# Nanobody substitutions against a four-helix bundle

A tyrosine on a helix near the target's C-terminus sat at the centre of this site, surrounded by framework and CDR2 side chains of the starting nanobody. The target was a four-helix bundle protein from the Bacteroidota/Chlorobiota group, possibly one domain of a larger chain. All structures and binding outcomes here were computed, and none was measured.

Target sequence: MNSFEDLEVWKHCRLYRIAIRETLKTFPREEKYLLIDQLARCSRSVTANIAEGHGRFHYADNLKFCRNARGSLNETLDHLICANDENIITTEKLNELRTSYENCFRLLNGYIAYLKTRLDQSKG

Starting nanobody: EVQLVESGGGLVQPGGSLRLSCAASGGTFSYAAIGWFRQAPGKEREFVAAIFWGSGSTAYADSVKGRFTISADNSKNTAYLQMNSLKPEDTAVYYCAKMESEENIDWGQGTLVTVSS

Co-folded model of the target and the binder:
């Protein structure tokens, strides 16, 4: 099966999304419609964009969705830094999640590079 | 600085086999997509195969599916292209590429493969 579930980048971004979700359980109630909502949305957007791009016939469409996923991935880190600045998570927790973010970012960049080379080859 | 060195090219008869190697020095293959491309005389460079870090997921050009196999040994920072059932139209200079980001693609110098009787 050539599911998006076979994509290494998707698998790692899924694990990152899950780690964020577990961390959000410790956030104060006041953040339900603020940082909790924002982090839940952008972390889900990463894996959703990778999956949607994979379902597209054209490399150009796939690449566009994966670039959107990269943007959402960066948003997750910004919100986590914000959470740390406001003493909602410890620096130790932030660094743990940053390591997972960095792994996802590198994998996503490699996948994007591959898609770009395939797009350039398909145009000639 | 990362340098990629291809090896294993040569002259082979139709139906024969070759194994190309791409060794990285001054860096690693970690987190990169590694690809093989080829360029025949008078033609544009074309995609042959790619392998993705971590899973070993692979992609192949239609013209080589079932005949070529890409693999990697991450402990040796080396990627391989096993080429079986070679045809005269496979004659080309084969290039290895390390695709780390859309702004950071490293290319090797190439290794010549000639398939001729």
């Amino acid at each position: 099966m050539n599911s998006f579930e076979d994509l290494e980048v998707w698998k790692h971004c899924r694990l990152y999304r899950i780690a964020i979700r577990e961390t959000l359980k410790t956030f104060p109630r006041e953040e339900k419609y603020l940082l909790i909502d924002q982090l839940a949305r952008c972390s889900r957007s990463v894996t959703a964009n990778i999956a949607e791009g994979h379902g597209r016939f054209h490399y150009a469409d796939n690449l566009k969705f994966c670039r959107n996923a990269r943007g959402s991935l960066n948003e997750t880190l910004d919100h986590l830094i914000c959470a740390n600045d406001e003493n909602i998570i410890t620096t130790e927790k932030l660094n743990e999640l940053r390591t997972s973010y960095e792994n996802c970012f590198r994998l996503l960049n490699g996948y994007i590079a591959y898609l770009k080379t395939r797009l350039d080859q398909s145009k000639g | 600085e990362v340098q990629l060195v291809e090896s294993g090219g040569g002259l082979v008869q139709p139906g024969g086999s070759l194994r190309l190697s791409c060794a990285a020095s001054g860096g690693t293959f970690s987190y990169a997509a590694i690809g093989w491309f080829r360029q025949a005389p008078g033609k544009e460079r074309e995609f042959v195969a790619a392998i993705f870090w971590g899973s070993g997921s692979t992609a192949y050009a239609d013209s080589v599916k079932g005949r070529f196999t890409i693999s990697a040994d991450n402990s040796k920072n080396t990627a391989y292209l096993q080429m079986n059932s070679l045809k005269p139209e496979d004659t080309a200079v084969y290039y290895c590429a390390k695709m780390e980001s859309e702004e950071n693609i490293d290319w090797g110098q190439g290794t010549l493969v000639t398939v001729s009787s």

Numbering runs sequentially along each chain and follows no antibody scheme. The central tyrosine, target Tyr114, was met by binder Phe47, Ala50, Phe52 and Ala59. Binder Tyr31 lay against target Asn103, Arg106 and Leu107, while binder Glu102 formed salt bridges with target Arg67 and Arg70. Every substitution was made in the binder, and each design was compared with its parent, the best design up to that point.

## 1. Ser30→Arg

Ser30→Arg, in CDR1, was predicted to bind far worse. The serine had made no steady target contact, yet with arginine the nanobody could not be placed reliably. The contacts did not explain this loss, and the parent was kept.

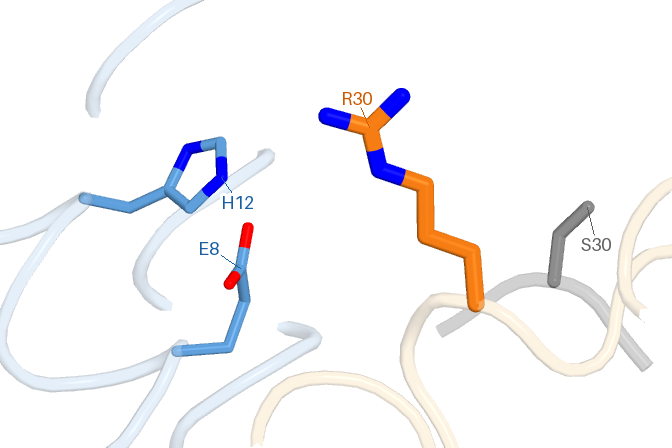
Ser30→Arg near target Glu8 and His12, with the old side chain in gray, the new one in orange and target residues in blue. Here and below, any dashes link polar atoms that lie close in one sampled model; the text goes by what most predictions agree on, which may be fewer bonds.

## 2. Ile105→Arg

Ile105→Arg, in CDR3, ranked far worse and was dropped. Isoleucine had only grazed target Thr117, and the variant had no dependable binding pose. A positive charge may have been unwelcome near this arginine-rich site, but the small original contact offered little explanation.

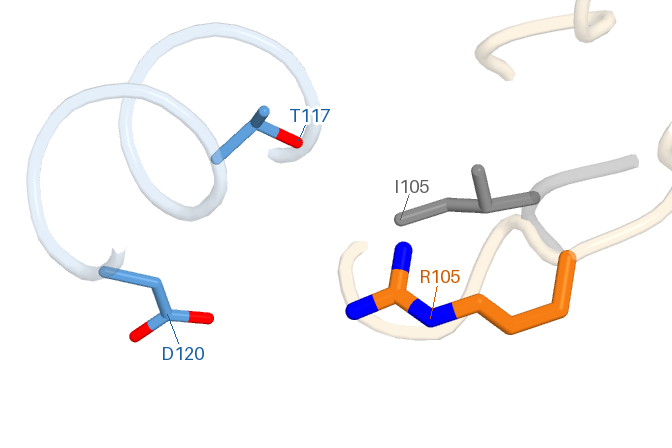
Ile105→Arg with target Thr117 and Asp120.

## 3. Ser55→Asp

In CDR2, Ser55→Asp was predicted to diminish binding greatly. Serine had rested against target Glu8, whereas the aspartate design gave no convincing complex. Repulsion between neighbouring carboxylates was a plausible cause, as was the added bulk. Serine stayed.

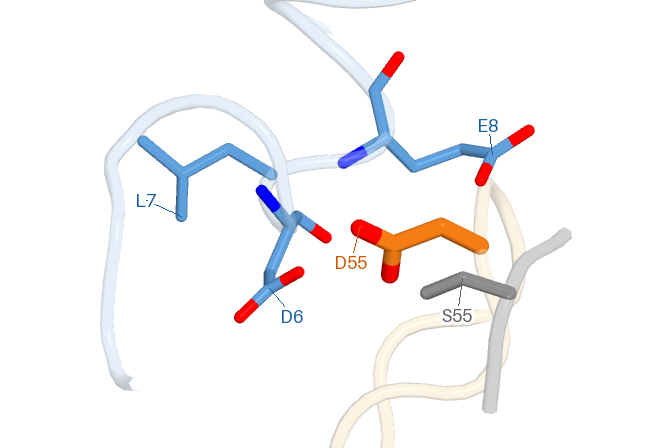
Ser55→Asp laid onto the parent's pose, with target Asp6, Leu7 and Glu8.

## 4. Tyr31→Asp

The CDR1 substitution Tyr31→Asp ranked about level with the parent. Tyrosine had hydrogen-bonded to target Asn103 and lain against Asn103, Arg106 and Leu107. Aspartate kept only the Arg106 contact, but added a salt bridge to it. The charge pair apparently made up for the lost ring and hydrogen bond. With no net gain, tyrosine was retained.

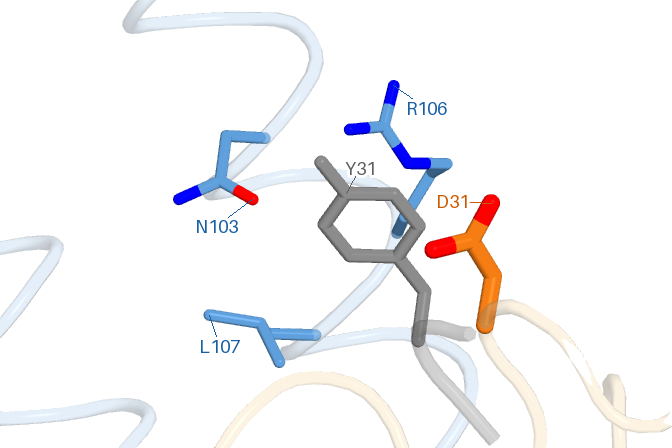
Tyr31→Asp beside target Asn103, Arg106 and Leu107.

## 5. Ser55→Ile + Ser101→Ile

The design with Ser55→Ile + Ser101→Ile was expected to be a far weaker binder. In the parent, Ser55 of CDR2 had touched target Glu8, and Ser101 of CDR3 had touched target Asn109. With both replaced, no reliable pose emerged. Branched hydrocarbon side chains may have suited these polar neighbours poorly, though the two effects could not be separated. Neither substitution was kept.

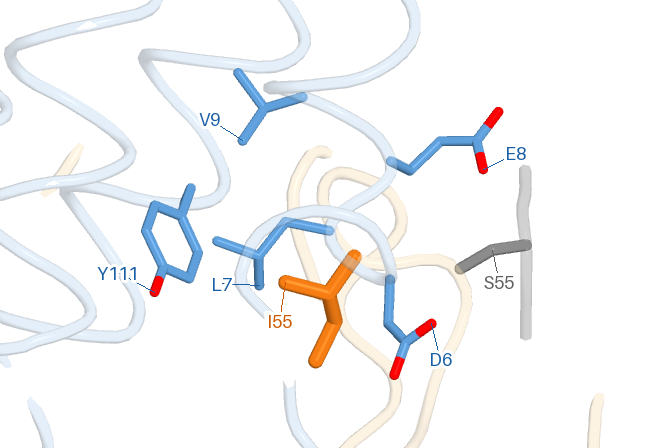
Ser55→Ile laid onto the parent's pose, with target Asp6, Leu7, Glu8, Val9 and Tyr111.

## 6. Trp53→Gly

Trp53→Gly, in CDR2, was predicted to bind better, and this design became the parent. Despite its size, tryptophan had only brushed target Glu8 and Leu107. Glycine remained marginally in touch with Leu107, and binder Met99 gained a contact with target Ala113. Removing a bulky, little-used ring, or allowing the backbone more freedom, may have let the loops settle more comfortably on the helix.

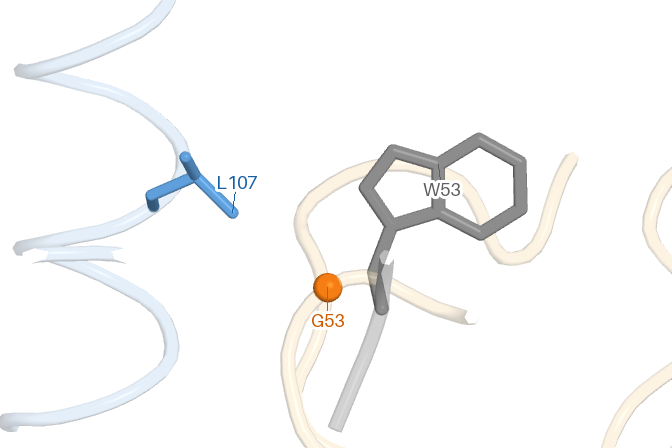
Trp53→Gly next to target Leu107.

## 7. Glu102→Arg

Reversing a CDR3 charge with Glu102→Arg was predicted to diminish binding severely. Glutamate had bridged target Arg67 and Arg70 while leaning on Ile112, and the arginine variant could not be positioned with confidence. The likely reason was that attraction to the target's paired arginines had turned into repulsion. The parent stood.

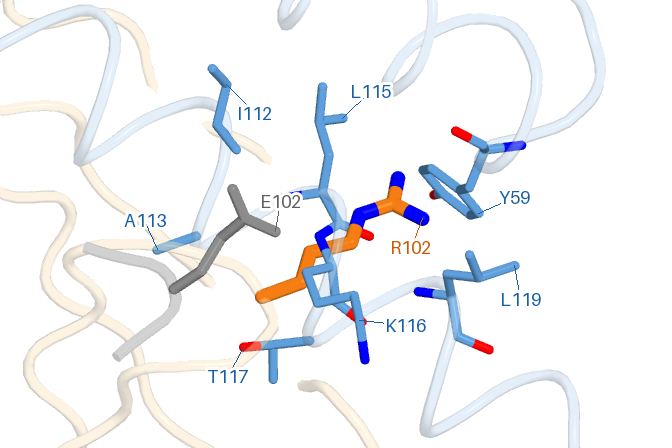
Glu102→Arg laid onto the parent's pose, with target residues including Ile112, Ala113 and Lys116.

## 8. Ala32→Tyr

Ala32→Tyr, in CDR1, was predicted to boost binding and joined Gly53 in the parent. Alanine had had no stable partner, whereas tyrosine lay against target Arg106 and hydrogen-bonded to it. Tyrosine suits an exposed arginine because it offers both a flat surface and a polar hydroxyl.

Nearby, binder Tyr31 gained contact with target His12 and a backbone-to-backbone hydrogen bond with Leu107, while losing its bond to Asn103. Binder Ala33 settled onto target Gly110. Binder Phe37 lost contact with target Gln121, as did binder Met99 with target Thr117. The closer seating of CDR1 seemed to outweigh these losses.

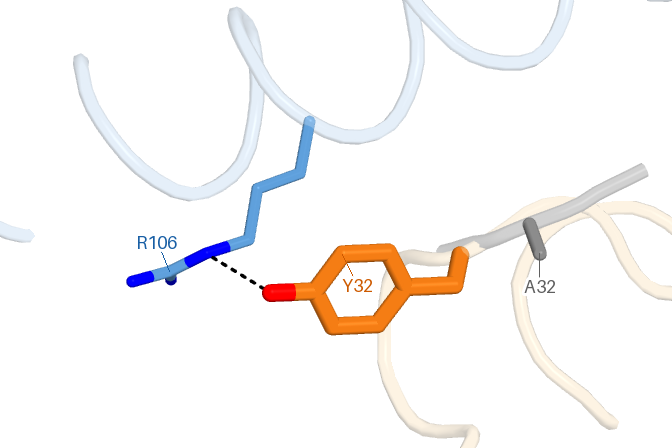
Ala32→Tyr with target Arg106.

## 9. Ala59→Leu

With Ala59→Leu in CDR2, the design ranked worse and was set aside. Both side chains contacted target Tyr114, so the larger one found no new partner. Leucine may have crowded the ring, although the contacts themselves showed no cause.

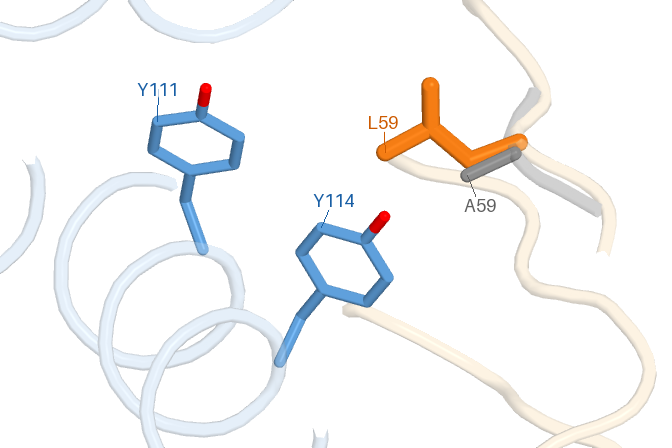
Ala59→Leu beside target Tyr111 and Tyr114.

## 10. Ala33→His

Ala33→His, in CDR1, was expected to give a weaker binder. Alanine had sat on target Gly110. Histidine extended that contact to Leu107 and Tyr111 and hydrogen-bonded to their backbone, while binder Glu100 gained a backbone bond with target Gly110. However, binder Tyr31 lost its backbone bond to target Leu107, and binder Tyr32 its hydrogen bond to target Arg106. Glycine lets a partner approach a helix closely, and the larger ring probably shifted CDR1 out of that fit. Alanine was kept.

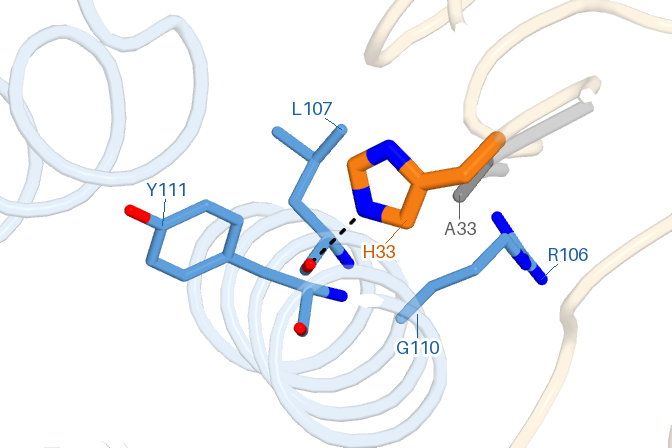
Ala33→His among target Arg106, Leu107, Gly110 and Tyr111.

## 11. Glu100→Asp

Glu100→Asp, which shortened a CDR3 side chain by one carbon, was predicted to bind far worse. Glutamate had only skimmed target Asn109 and Gly110, and aspartate skimmed these and Arg106. The losses lay elsewhere: the hydrogen bonds from binder Tyr31 and Tyr32 to target Leu107 and Arg106 disappeared, along with binder Glu102's contact with target Lys116. This suggested that Glu100, which was retained, helped to hold the loops in shape.

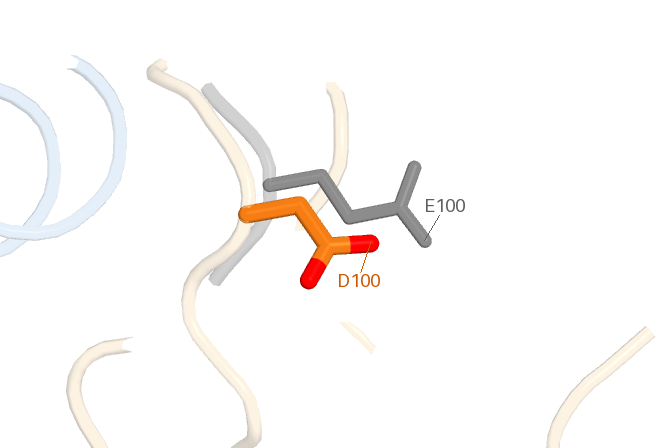
Glu100→Asp, with no target residue near enough to be drawn.

## 12. Gly56→Ser + Met99→Leu

Gly56→Ser + Met99→Leu ranked better, and both substitutions passed into the parent. In CDR2, Gly56 had lightly touched target Glu8. Ser56 made no lasting contact, but its neighbour Ser55 came back against Glu8. In CDR3, leucine rested on target Tyr114 as methionine had. Serine may have steadied its loop, or the less flexible leucine may have fitted the ring better, but neither was tested alone.

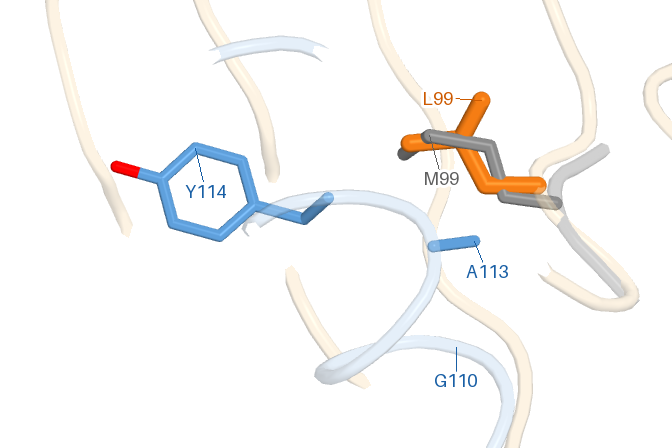
Met99→Leu with target Gly110, Ala113 and Tyr114.

## 13. Leu99→Tyr

Leu99→Tyr was expected to make a much weaker binder. Where leucine had contacted target Tyr114, tyrosine spread across Gly110, Ala113, Tyr114 and Thr117. Meanwhile, binder Tyr32 and Phe47 lost their hydrogen bonds to target Arg106 and Gln121, and binder Ser101 left target Asn109. The ring may have acted as a wedge, gaining local contact at the expense of the wider interface. Leucine remained.

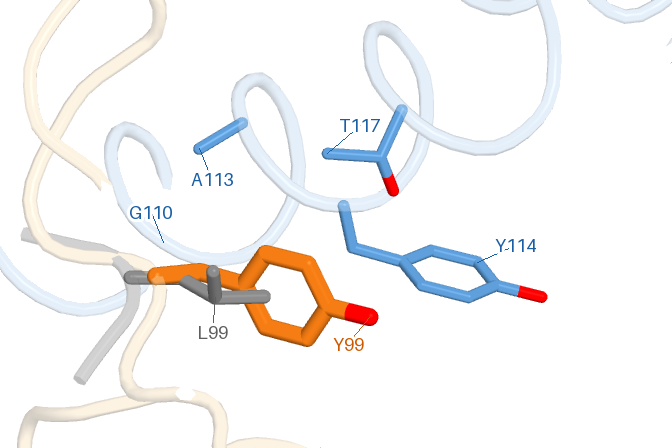
Leu99→Tyr against target Gly110, Ala113, Tyr114 and Thr117.

## 14. Ser55→Leu

Ser55→Leu ranked far worse and was discarded. In this parent, serine both touched and hydrogen-bonded to target Glu8, whereas leucine held no steady contact. Binder Tyr31 also lost its contact with target His12 and its backbone bond to Leu107. Together with the aspartate and isoleucine designs, this pointed to a preference for a small, uncharged hydrogen-bond donor here.

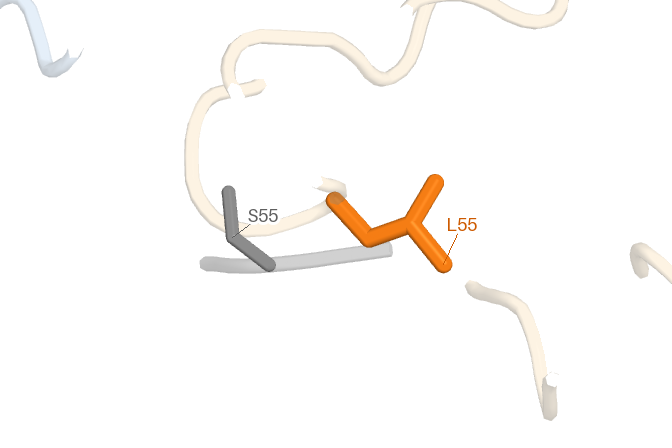
Ser55→Leu with the parent laid onto the new pose and no target residue close enough to be drawn.

## 15. Phe52→Gly

Phe52→Gly, in CDR2, was predicted to diminish binding sharply. The phenyl ring had nestled against target Tyr111 and Tyr114, and without it no trustworthy pose was found. Unlike the tryptophan once beside it, this ring was well engaged, so removing it probably left a gap in the centre of the interface. The parent was unchanged.

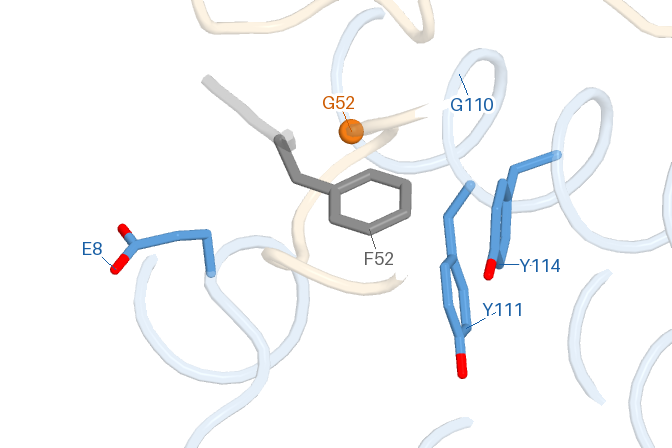
Phe52→Gly with target Glu8, Gly110, Tyr111 and Tyr114.

## 16. Tyr32→Glu + Ala50→Pro

Tyr32→Glu + Ala50→Pro was predicted to bind far worse, and neither substitution was carried forward. Despite its complementary charge, glutamate only grazed target Arg106 and nearby Leu107, giving up tyrosine's packing and hydrogen bond. In CDR2, proline met target Tyr114 more fully than alanine had, but binder Ala59 lost that ring. Binder Tyr31 also lost its contact with target Arg106 and its backbone bond to Leu107. The missing tyrosine, a backbone distorted by proline, or both could have been responsible.

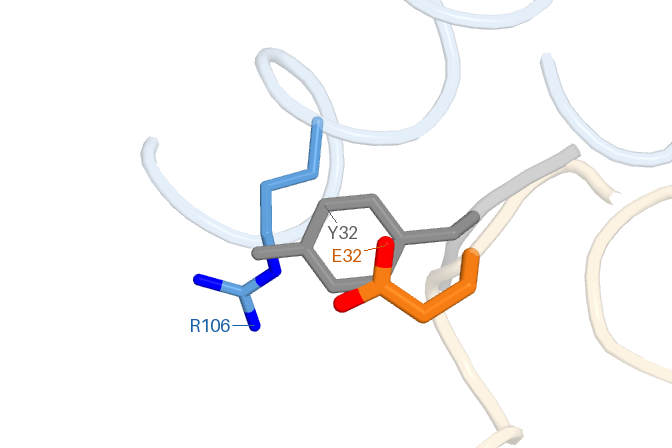
Tyr32→Glu beside target Arg106.

## The final design

Design 12 was the best overall, carrying Ala32→Tyr + Trp53→Gly + Gly56→Ser + Met99→Leu. It ranked far better than the starting nanobody, and its interface was predicted with confidence.

Final sequence: EVQLVESGGGLVQPGGSLRLSCAASGGTFSYYAIGWFRQAPGKEREFVAAIFGGSSSTAYADSVKGRFTISADNSKNTAYLQMNSLKPEDTAVYYCAKLESEENIDWGQGTLVTVSS

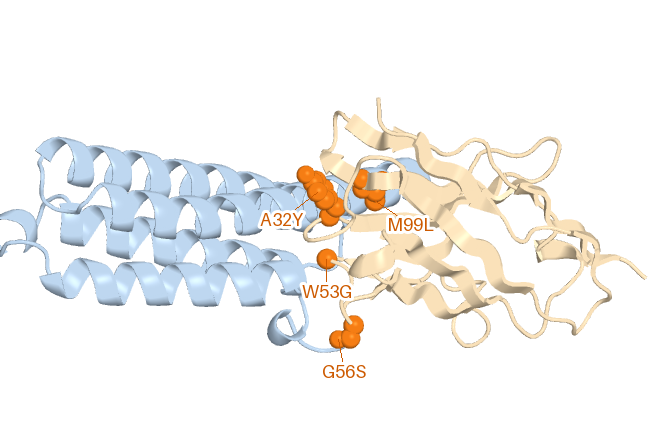
The whole final complex, with the target in pale blue, the binder in pale orange and side chains that differ from the start as orange spheres.

## What this target wants from a binder

The predictions favored a hydrophobic cradle around target Tyr114, built from aromatic binder Phe47 and Phe52, medium-sized Leu99 and small Ala59, with Phe37 alongside on target Thr117. In CDR1, they favored Tyr32 against target Arg106 and a small Ala33 over target Gly110. Binder Tyr31 supplied broad packing and a backbone bond to target Leu107, although aspartate had served about equally in the starting design. The preferred polar anchors were binder Ser55 at target Glu8 and acidic binder Glu102 at target Arg67 and Arg70. Glycine was favored over tryptophan at binder position 53, and glutamate over aspartate at 100.

The predictions argued against arginine at binder positions 30, 102 and 105, against removing the ring at 52, and against larger side chains at 33, 55, 59 and 99. Extra local contact did not pay when it came with the loss of the hydrogen bonds holding CDR1 to the helix.